# A minibinder interface on D-glycerate 2-kinase

A phenylalanine on one of the target's strands lay at the centre of this binding site, where side chains from two of the binder's helices reached its ring. The target was D-glycerate 2-kinase from Methylobacteriaceae, possibly a single domain of it, and the binder was a 68-residue minibinder. All the structures and binding effects described here were computed, and none was measured.

Target sequence: MTGPRYVEEHTAQWRGVSLRIQWEPRFLNTNALAQPGHLQIESTAPRRAPLPITETGYLSWFTAPALVQESGGPVAFVLQWLDAEASGPAWAQAEGDRQQLTLFG

Starting binder sequence: SLKIYSKEELKKLVEEYLKKRKYEELFEIILNKENAKVFLEAAKEAEPEPSIEASYENMADIIEALLQ

That central residue was target Phe62. In the starting model, binder Tyr23 and Phe27 approached it from helix 2, and binder Asn58 and Ile62 from helix 4. A nearby target loop carried a Phe27 of its own, next to Leu28. Each variant made one substitution in the template, meaning the best design up to that point.

## The hydrophobic patch around target Phe62

Changing binder phenylalanine 27 to tryptophan was predicted to be deleterious. The phenylalanine had rested against target Phe27, Leu28, Pro36 and Phe62, a nonpolar surface well suited to an aromatic ring. With tryptophan, the binder could not be placed reliably, so there were no new contacts to examine. The larger ring may have been hard to accommodate in this particular design, and the starting sequence remained the template.

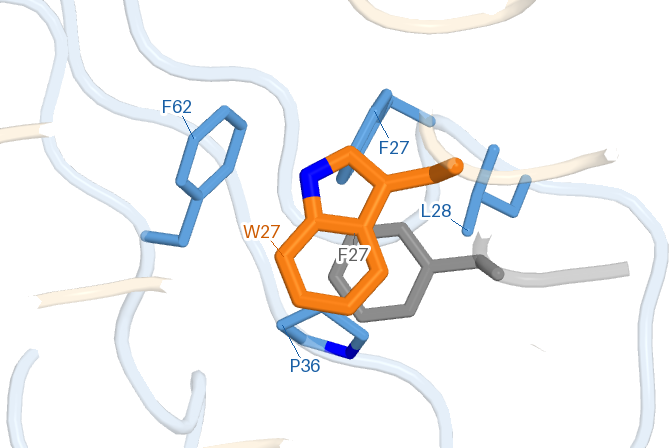
Binder phenylalanine 27 to tryptophan, with the old side chain in gray, the new one in orange, and target Phe27, Leu28, Pro36 and Phe62 in blue. Only one of the repeated predictions is pictured each time, with dashes for its possible hydrogen bonds; only those that persist from model to model count as bonds in the text.

## Helix 4 and the target strand

On helix 4, asparagine 58 to phenylalanine brought a large predicted loss. Binder Asn58 had lain against target Trp61 and Phe62 while hydrogen bonding to the backbone of Phe62. The variant had no trustworthy bound arrangement and was discarded. A phenylalanine side chain cannot make that hydrogen bond and needs more room, and either difference could have mattered.

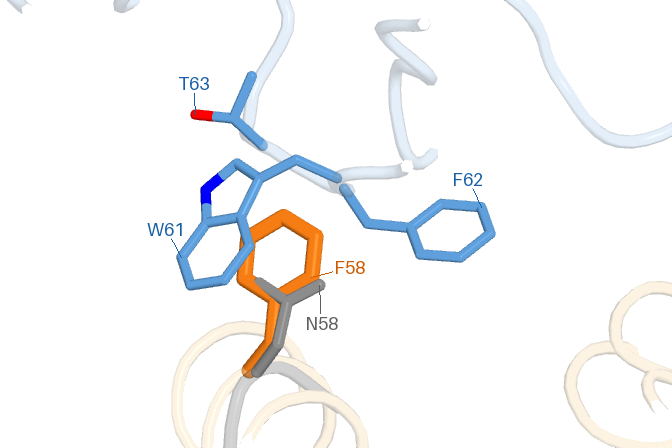
Binder asparagine 58 to phenylalanine, superimposed on the template's pose, with target Trp61, Phe62 and Thr63.

Near the end of the same helix, leucine 66 to histidine was predicted to be neutral. The leucine had touched target Ala34, Gln35 and Pro36, whereas the histidine met target Leu33, and binder Ile62 lost its contact with target Pro36. Since these loop contacts could be traded with little effect, they probably contributed little. The template kept its leucine.

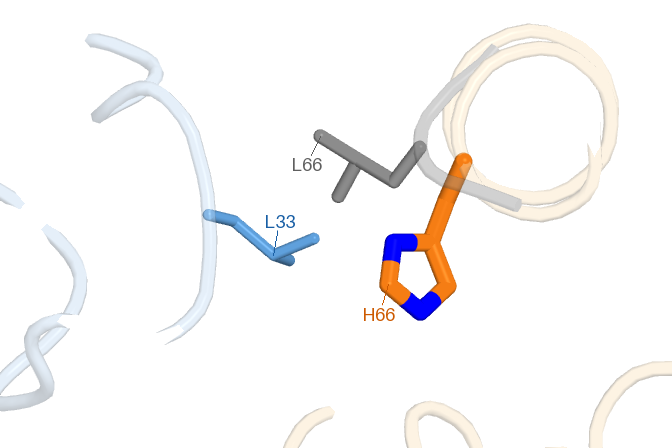
Binder leucine 66 to histidine beside target Leu33, with the old binder superimposed on the new pose.

The modelled interface improved when binder serine 55 was changed to threonine. The serine, also on helix 4, had made no consistent contact with the target. Threonine sat against target Ser60 and hydrogen bonded to its backbone, while binder Leu66 gave up its contacts with target Ala34 and Pro36. Threonine keeps serine's hydroxyl and adds a methyl group, which may have both supplied packing surface and held the hydroxyl toward the strand. This variant became the template.

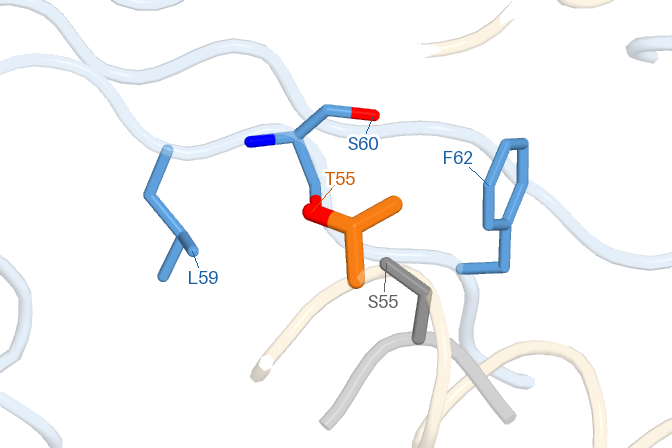
Binder serine 55 to threonine, with target Leu59, Ser60 and Phe62.

Taking the new threonine 55 to glutamine made the modelled interaction weaker. Glutamine still bonded to the backbone of target Ser60, but it leaned on Trp61 instead. Elsewhere, binder Arg21 lost contact with target Tyr58, and binder Tyr23 lost both its contact with target His38 and its hydrogen bond to Tyr58. In exchange, binder Phe27, Ile62 and Leu66 picked up target Pro36, Thr63 and Ala34, respectively. The longer side chain seems to have preserved its own hydrogen bond by shifting the binder away from more useful contacts. Thr55 stayed.

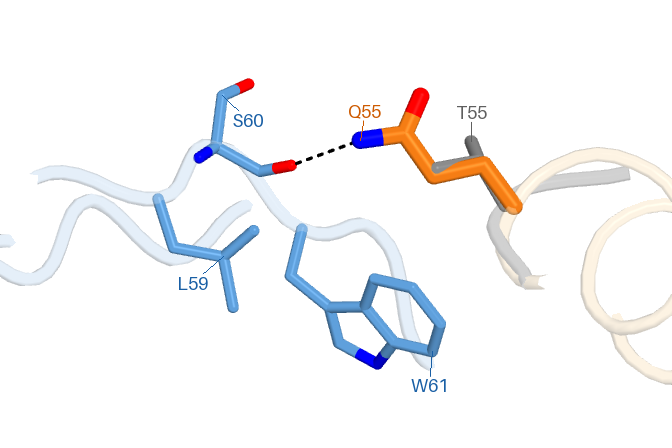
Binder threonine 55 to glutamine near target Leu59, Ser60 and Trp61, with the old binder superimposed on the new pose.

## The strand surface from target Tyr58 to Phe62

At the start of binder helix 2, tyrosine 23 to asparagine was predicted to be very harmful. In the template, the tyrosine spanned target Phe27, His38, Ser60 and Phe62 and hydrogen bonded to target Tyr58. The asparagine variant found no dependable position on the target. Although asparagine can form hydrogen bonds, it presumably lacked the reach and broad ring surface needed here.

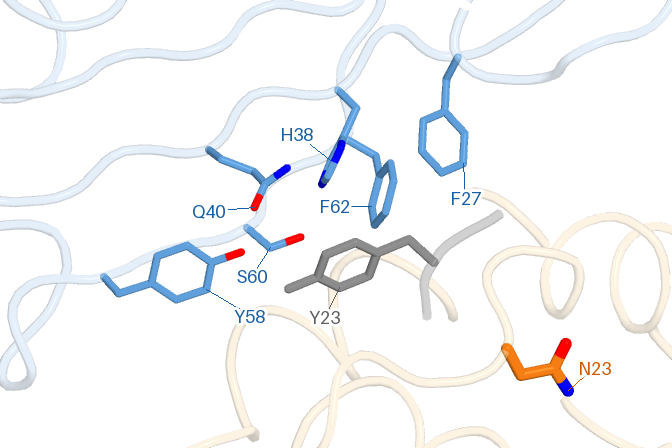
Binder tyrosine 23 to asparagine, overlaid on the template's pose, with target Phe27, His38, Tyr58, Ser60 and Phe62.

A large predicted loss also followed from binder tyrosine 23 to alanine. Once more the placement of the binder was uncertain. A methyl group offers neither the ring nor the hydroxyl, so the result was consistent with Tyr23 acting as an anchor between the target's loop and its strands.

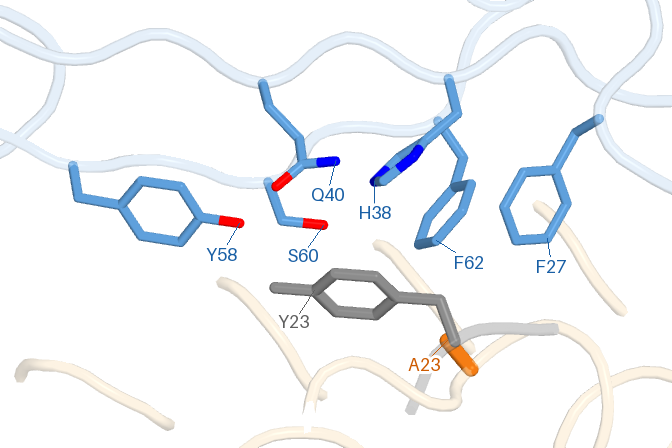
Binder tyrosine 23 to alanine, overlaid on the template's pose, among target Phe27, His38, Tyr58, Ser60 and Phe62.

In the binder loop just before helix 2, arginine 21 to leucine made the modelled interface deteriorate sharply. The arginine had rested on target Tyr58, with its positive charge close to that of target Arg48. Leucine removed the apparent repulsion and still touched Tyr58, so the contacts did not explain the loss. One possibility is that a purely nonpolar side chain was poorly suited to this polar edge of the site. Arginine was retained.

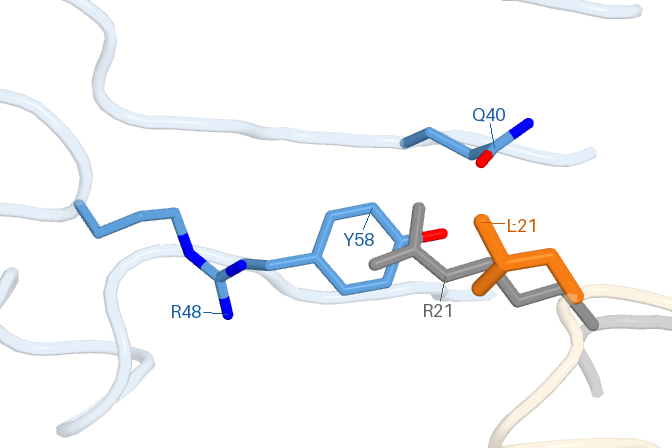
Binder arginine 21 to leucine, with target Gln40, Arg48 and Tyr58.

Binder tyrosine 23 to leucine was predicted to be strongly deleterious. Leucine maintained contact with target Phe27, His38 and Phe62, but it no longer reached Ser60 and could not hydrogen bond to Tyr58. Together with the asparagine and alanine variants, this suggested that neither polarity nor hydrophobicity alone was enough, although the roles of the ring and the hydroxyl were never separated. The template kept Tyr23.

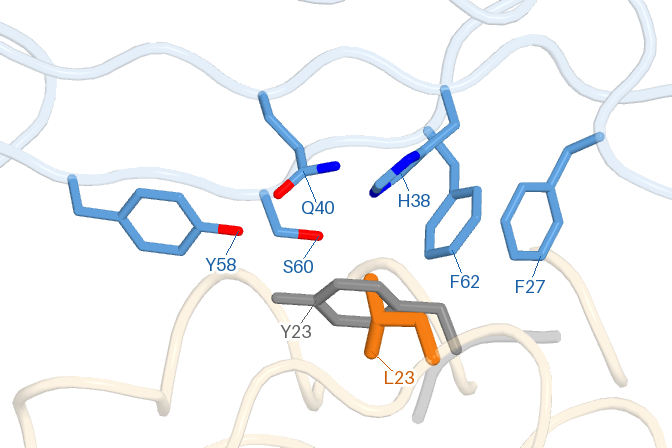
Binder tyrosine 23 to leucine, surrounded by target Phe27, His38, Tyr58, Ser60 and Phe62.

The modelled interaction became much weaker with binder asparagine 58 to alanine, and no reliable complex emerged. Alanine removed the amide that had bonded to the backbone of target Phe62, along with much of the surface that had met Trp61 and Phe62. Because a small replacement fared badly just as phenylalanine had, crowding alone could not account for both. The missing hydrogen bond was the likelier common cause, and Asn58 stayed.

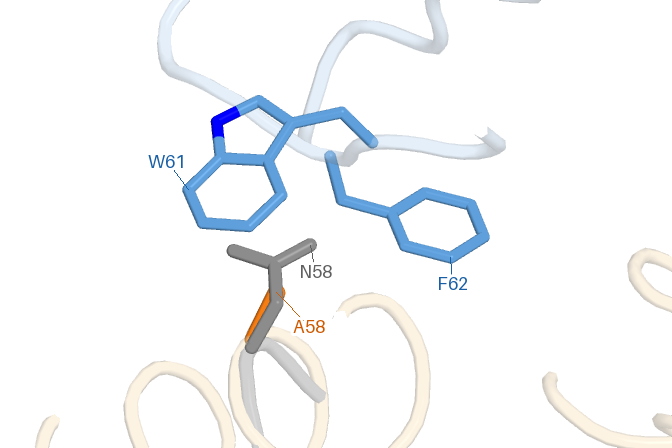
Binder asparagine 58 to alanine, placed on the template's pose, with target Trp61 and Phe62.

## The rim beside target Arg48

Binder arginine 21 to glycine gave a predicted loss, though a smaller one than leucine had. Without a side chain, the position lost its hold on target Tyr58 and made no other lasting contact. That loss, perhaps with added flexibility in the loop, apparently outweighed any relief from removing the charge near target Arg48.

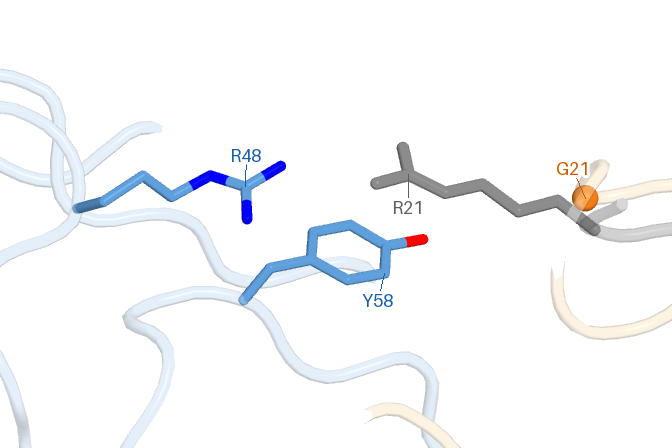
Binder arginine 21 to glycine, with target Arg48 and Tyr58.

Changing binder arginine 21 to glutamine was predicted to be harmless, with no clear benefit. Glutamine preserved the contact with target Tyr58 and brought no charge near Arg48. The positive charge therefore seemed dispensable, provided the side chain remained fairly long, flexible and polar. The template was left unchanged.

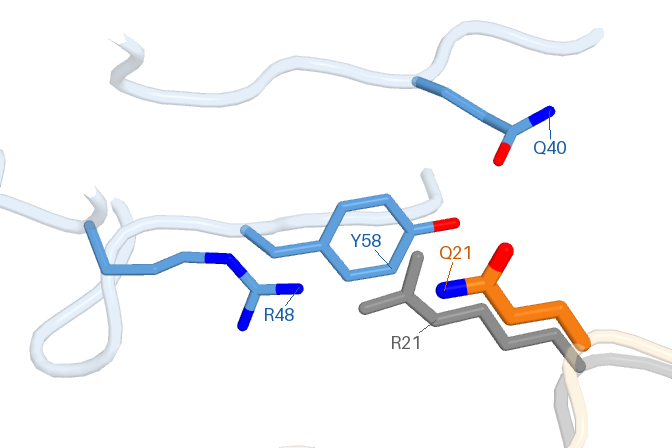
Binder arginine 21 to glutamine, next to target Gln40, Arg48 and Tyr58.

With binder arginine 21 to tryptophan, the modelled interface deteriorated greatly. Tryptophan also lay against target Tyr58, so again the contacts offered no explanation. Both hydrophobic replacements had done worse than having no side chain at all, which hinted that their shape or poor solvation carried a cost here. Arg21 remained.

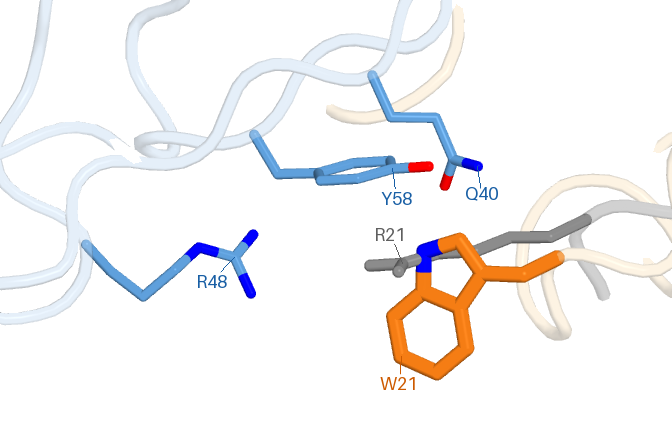
Binder arginine 21 to tryptophan, facing target Gln40, Arg48 and Tyr58.

## Helix 2 against target Phe27 and Leu28

Binder phenylalanine 27 to tryptophan, now made in the template carrying Thr55, was predicted to be beneficial. Tryptophan met the same target residues that phenylalanine did in this template, Phe27, Leu28 and Phe62, while binder Leu31 lost contact with target Leu28. The broader ring may have covered the nonpolar patch more fully. Trp27 was carried forward.

The same substitution had given a predicted loss in the starting design, and the two backgrounds differed only at position 55. Thr55 may have settled the binder in an orientation that could accept the larger ring. An outcome on one template was thus an unsafe guide to the outcome on another.

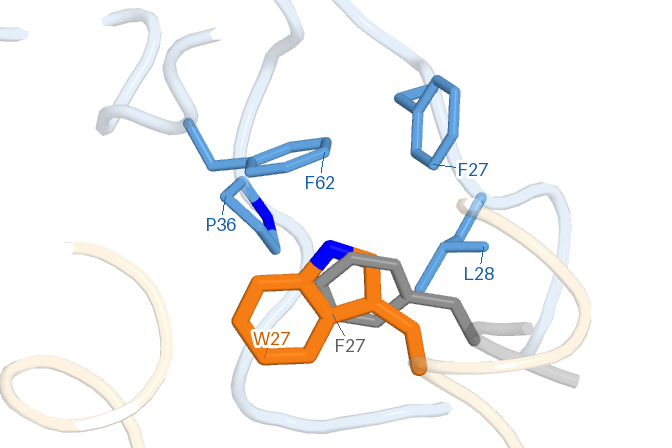
Binder phenylalanine 27 to tryptophan in the Thr55 background, with target Phe27, Leu28, Pro36 and Phe62.

## The binder loops facing target Arg48 and Thr56

In the loop leading into helix 4, binder serine 51 to glutamate produced a predicted gain. Serine had only grazed target Thr56. Glutamate formed a salt bridge with target Arg48, hydrogen bonded to Thr56 and lay against Tyr58. Its extra length and negative charge appeared to match this corner, where the arginine offered an opposite charge and the threonine a hydrogen bond donor. Glu51 joined Trp27 and Thr55 in the template.

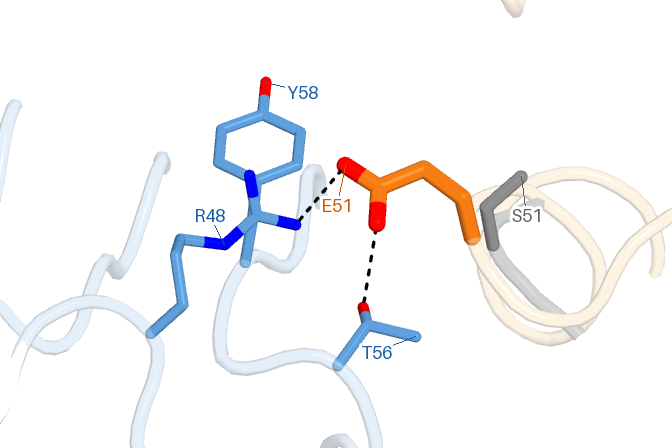
Binder serine 51 to glutamate, with target Arg48, Thr56 and Tyr58.

Reversing that charge, by changing glutamate 51 to lysine, was predicted to be harmful. The salt bridge, the hydrogen bond and the contact with target Tyr58 all disappeared, leaving only a glancing touch on target Thr56. Lysine has ample length, so the comparison pointed to the carboxylate as the useful feature. Glu51 was kept.

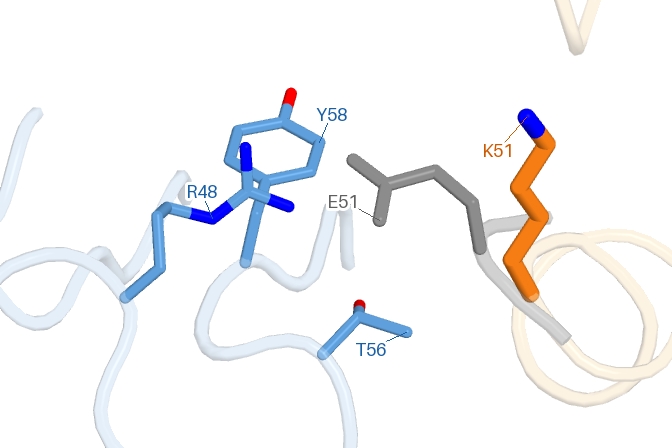
Binder glutamate 51 to lysine, near target Arg48, Thr56 and Tyr58.

Binder arginine 21 to glutamate weakened the modelled interaction. A negative charge might have been expected to attract target Arg48, but Glu21 formed no salt bridge and merely brushed target Tyr58. Binder Glu51 also lost its interactions with target Arg48, Thr56 and Tyr58. The two carboxylates may have repelled each other, disrupting a pairing that was already in place. The template retained Arg21.

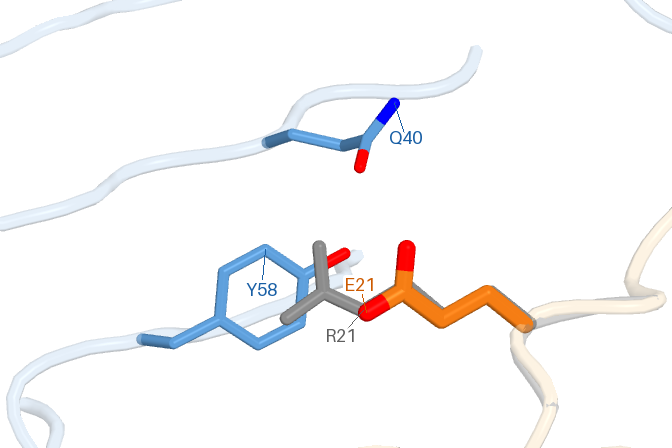
Binder arginine 21 to glutamate, with target Gln40 and Tyr58.

## The surface between target Leu28 and Phe62

Binder tryptophan 27 to valine led to a large predicted loss. Valine still touched target Phe27, Leu28 and Phe62, but binder Tyr23 lost target Phe62, and binder Glu51 lost its hydrogen bond to target Thr56 and its contact with Tyr58. New packing between binder Glu24 and target Arg5 did not compensate. The small, branched side chain probably filled the patch poorly and let the binder shift, and valine is also less favorable in a helix. Trp27 stayed.

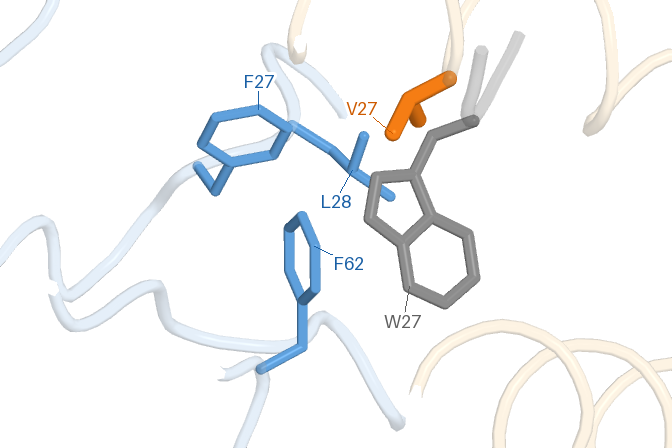
Binder tryptophan 27 to valine, with target Phe27, Leu28 and Phe62.

## The interface as a whole

The best design combined serine 55 to threonine, phenylalanine 27 to tryptophan and serine 51 to glutamate. It showed a large predicted gain over the starting design, and its interface was modelled with confidence.

Final binder sequence: SLKIYSKEELKKLVEEYLKKRKYEELWEIILNKENAKVFLEAAKEAEPEPEIEATYENMADIIEALLQ

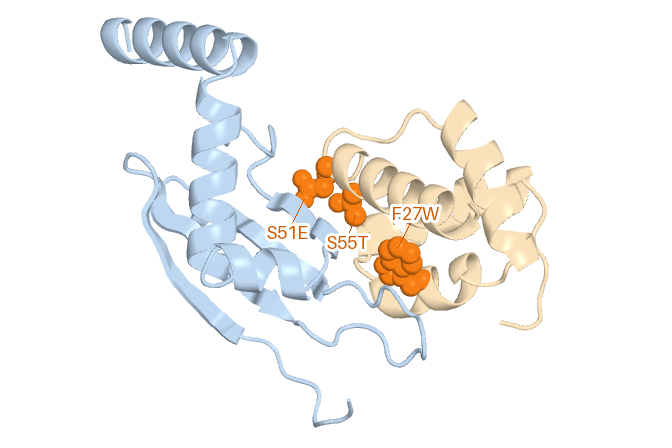
The whole final complex, with the target in pale blue, the binder in pale orange and the side chains that differ from the start as orange spheres.

The predictions favored a binder with an aromatic core and well-placed polar contacts around it. At binder position 23 they favored tyrosine, which lay across target Phe27 and Phe62 and bonded to Tyr58. Position 27 called for a large aromatic ring, with tryptophan preferred once Thr55 was present. Along helix 4, the compact polar side chains of Thr55 and Asn58 bonded to the target backbone at Ser60 and Phe62. At the rim, glutamate at position 51 paired with target Arg48, and position 21 suited arginine or glutamine.

Binder Glu24 formed a salt bridge with target Arg5, and binder Met59 and Ile62 touched target Phe62, but their importance went untested. Position 66 tolerated histidine. The predictions disfavored smaller nonaromatic residues at 23 and 27, loss of the amide at 58, the longer glutamine at 55 and a positive charge at 51. At position 21, they argued against bulky hydrophobic residues, glycine, and a second glutamate alongside Glu51.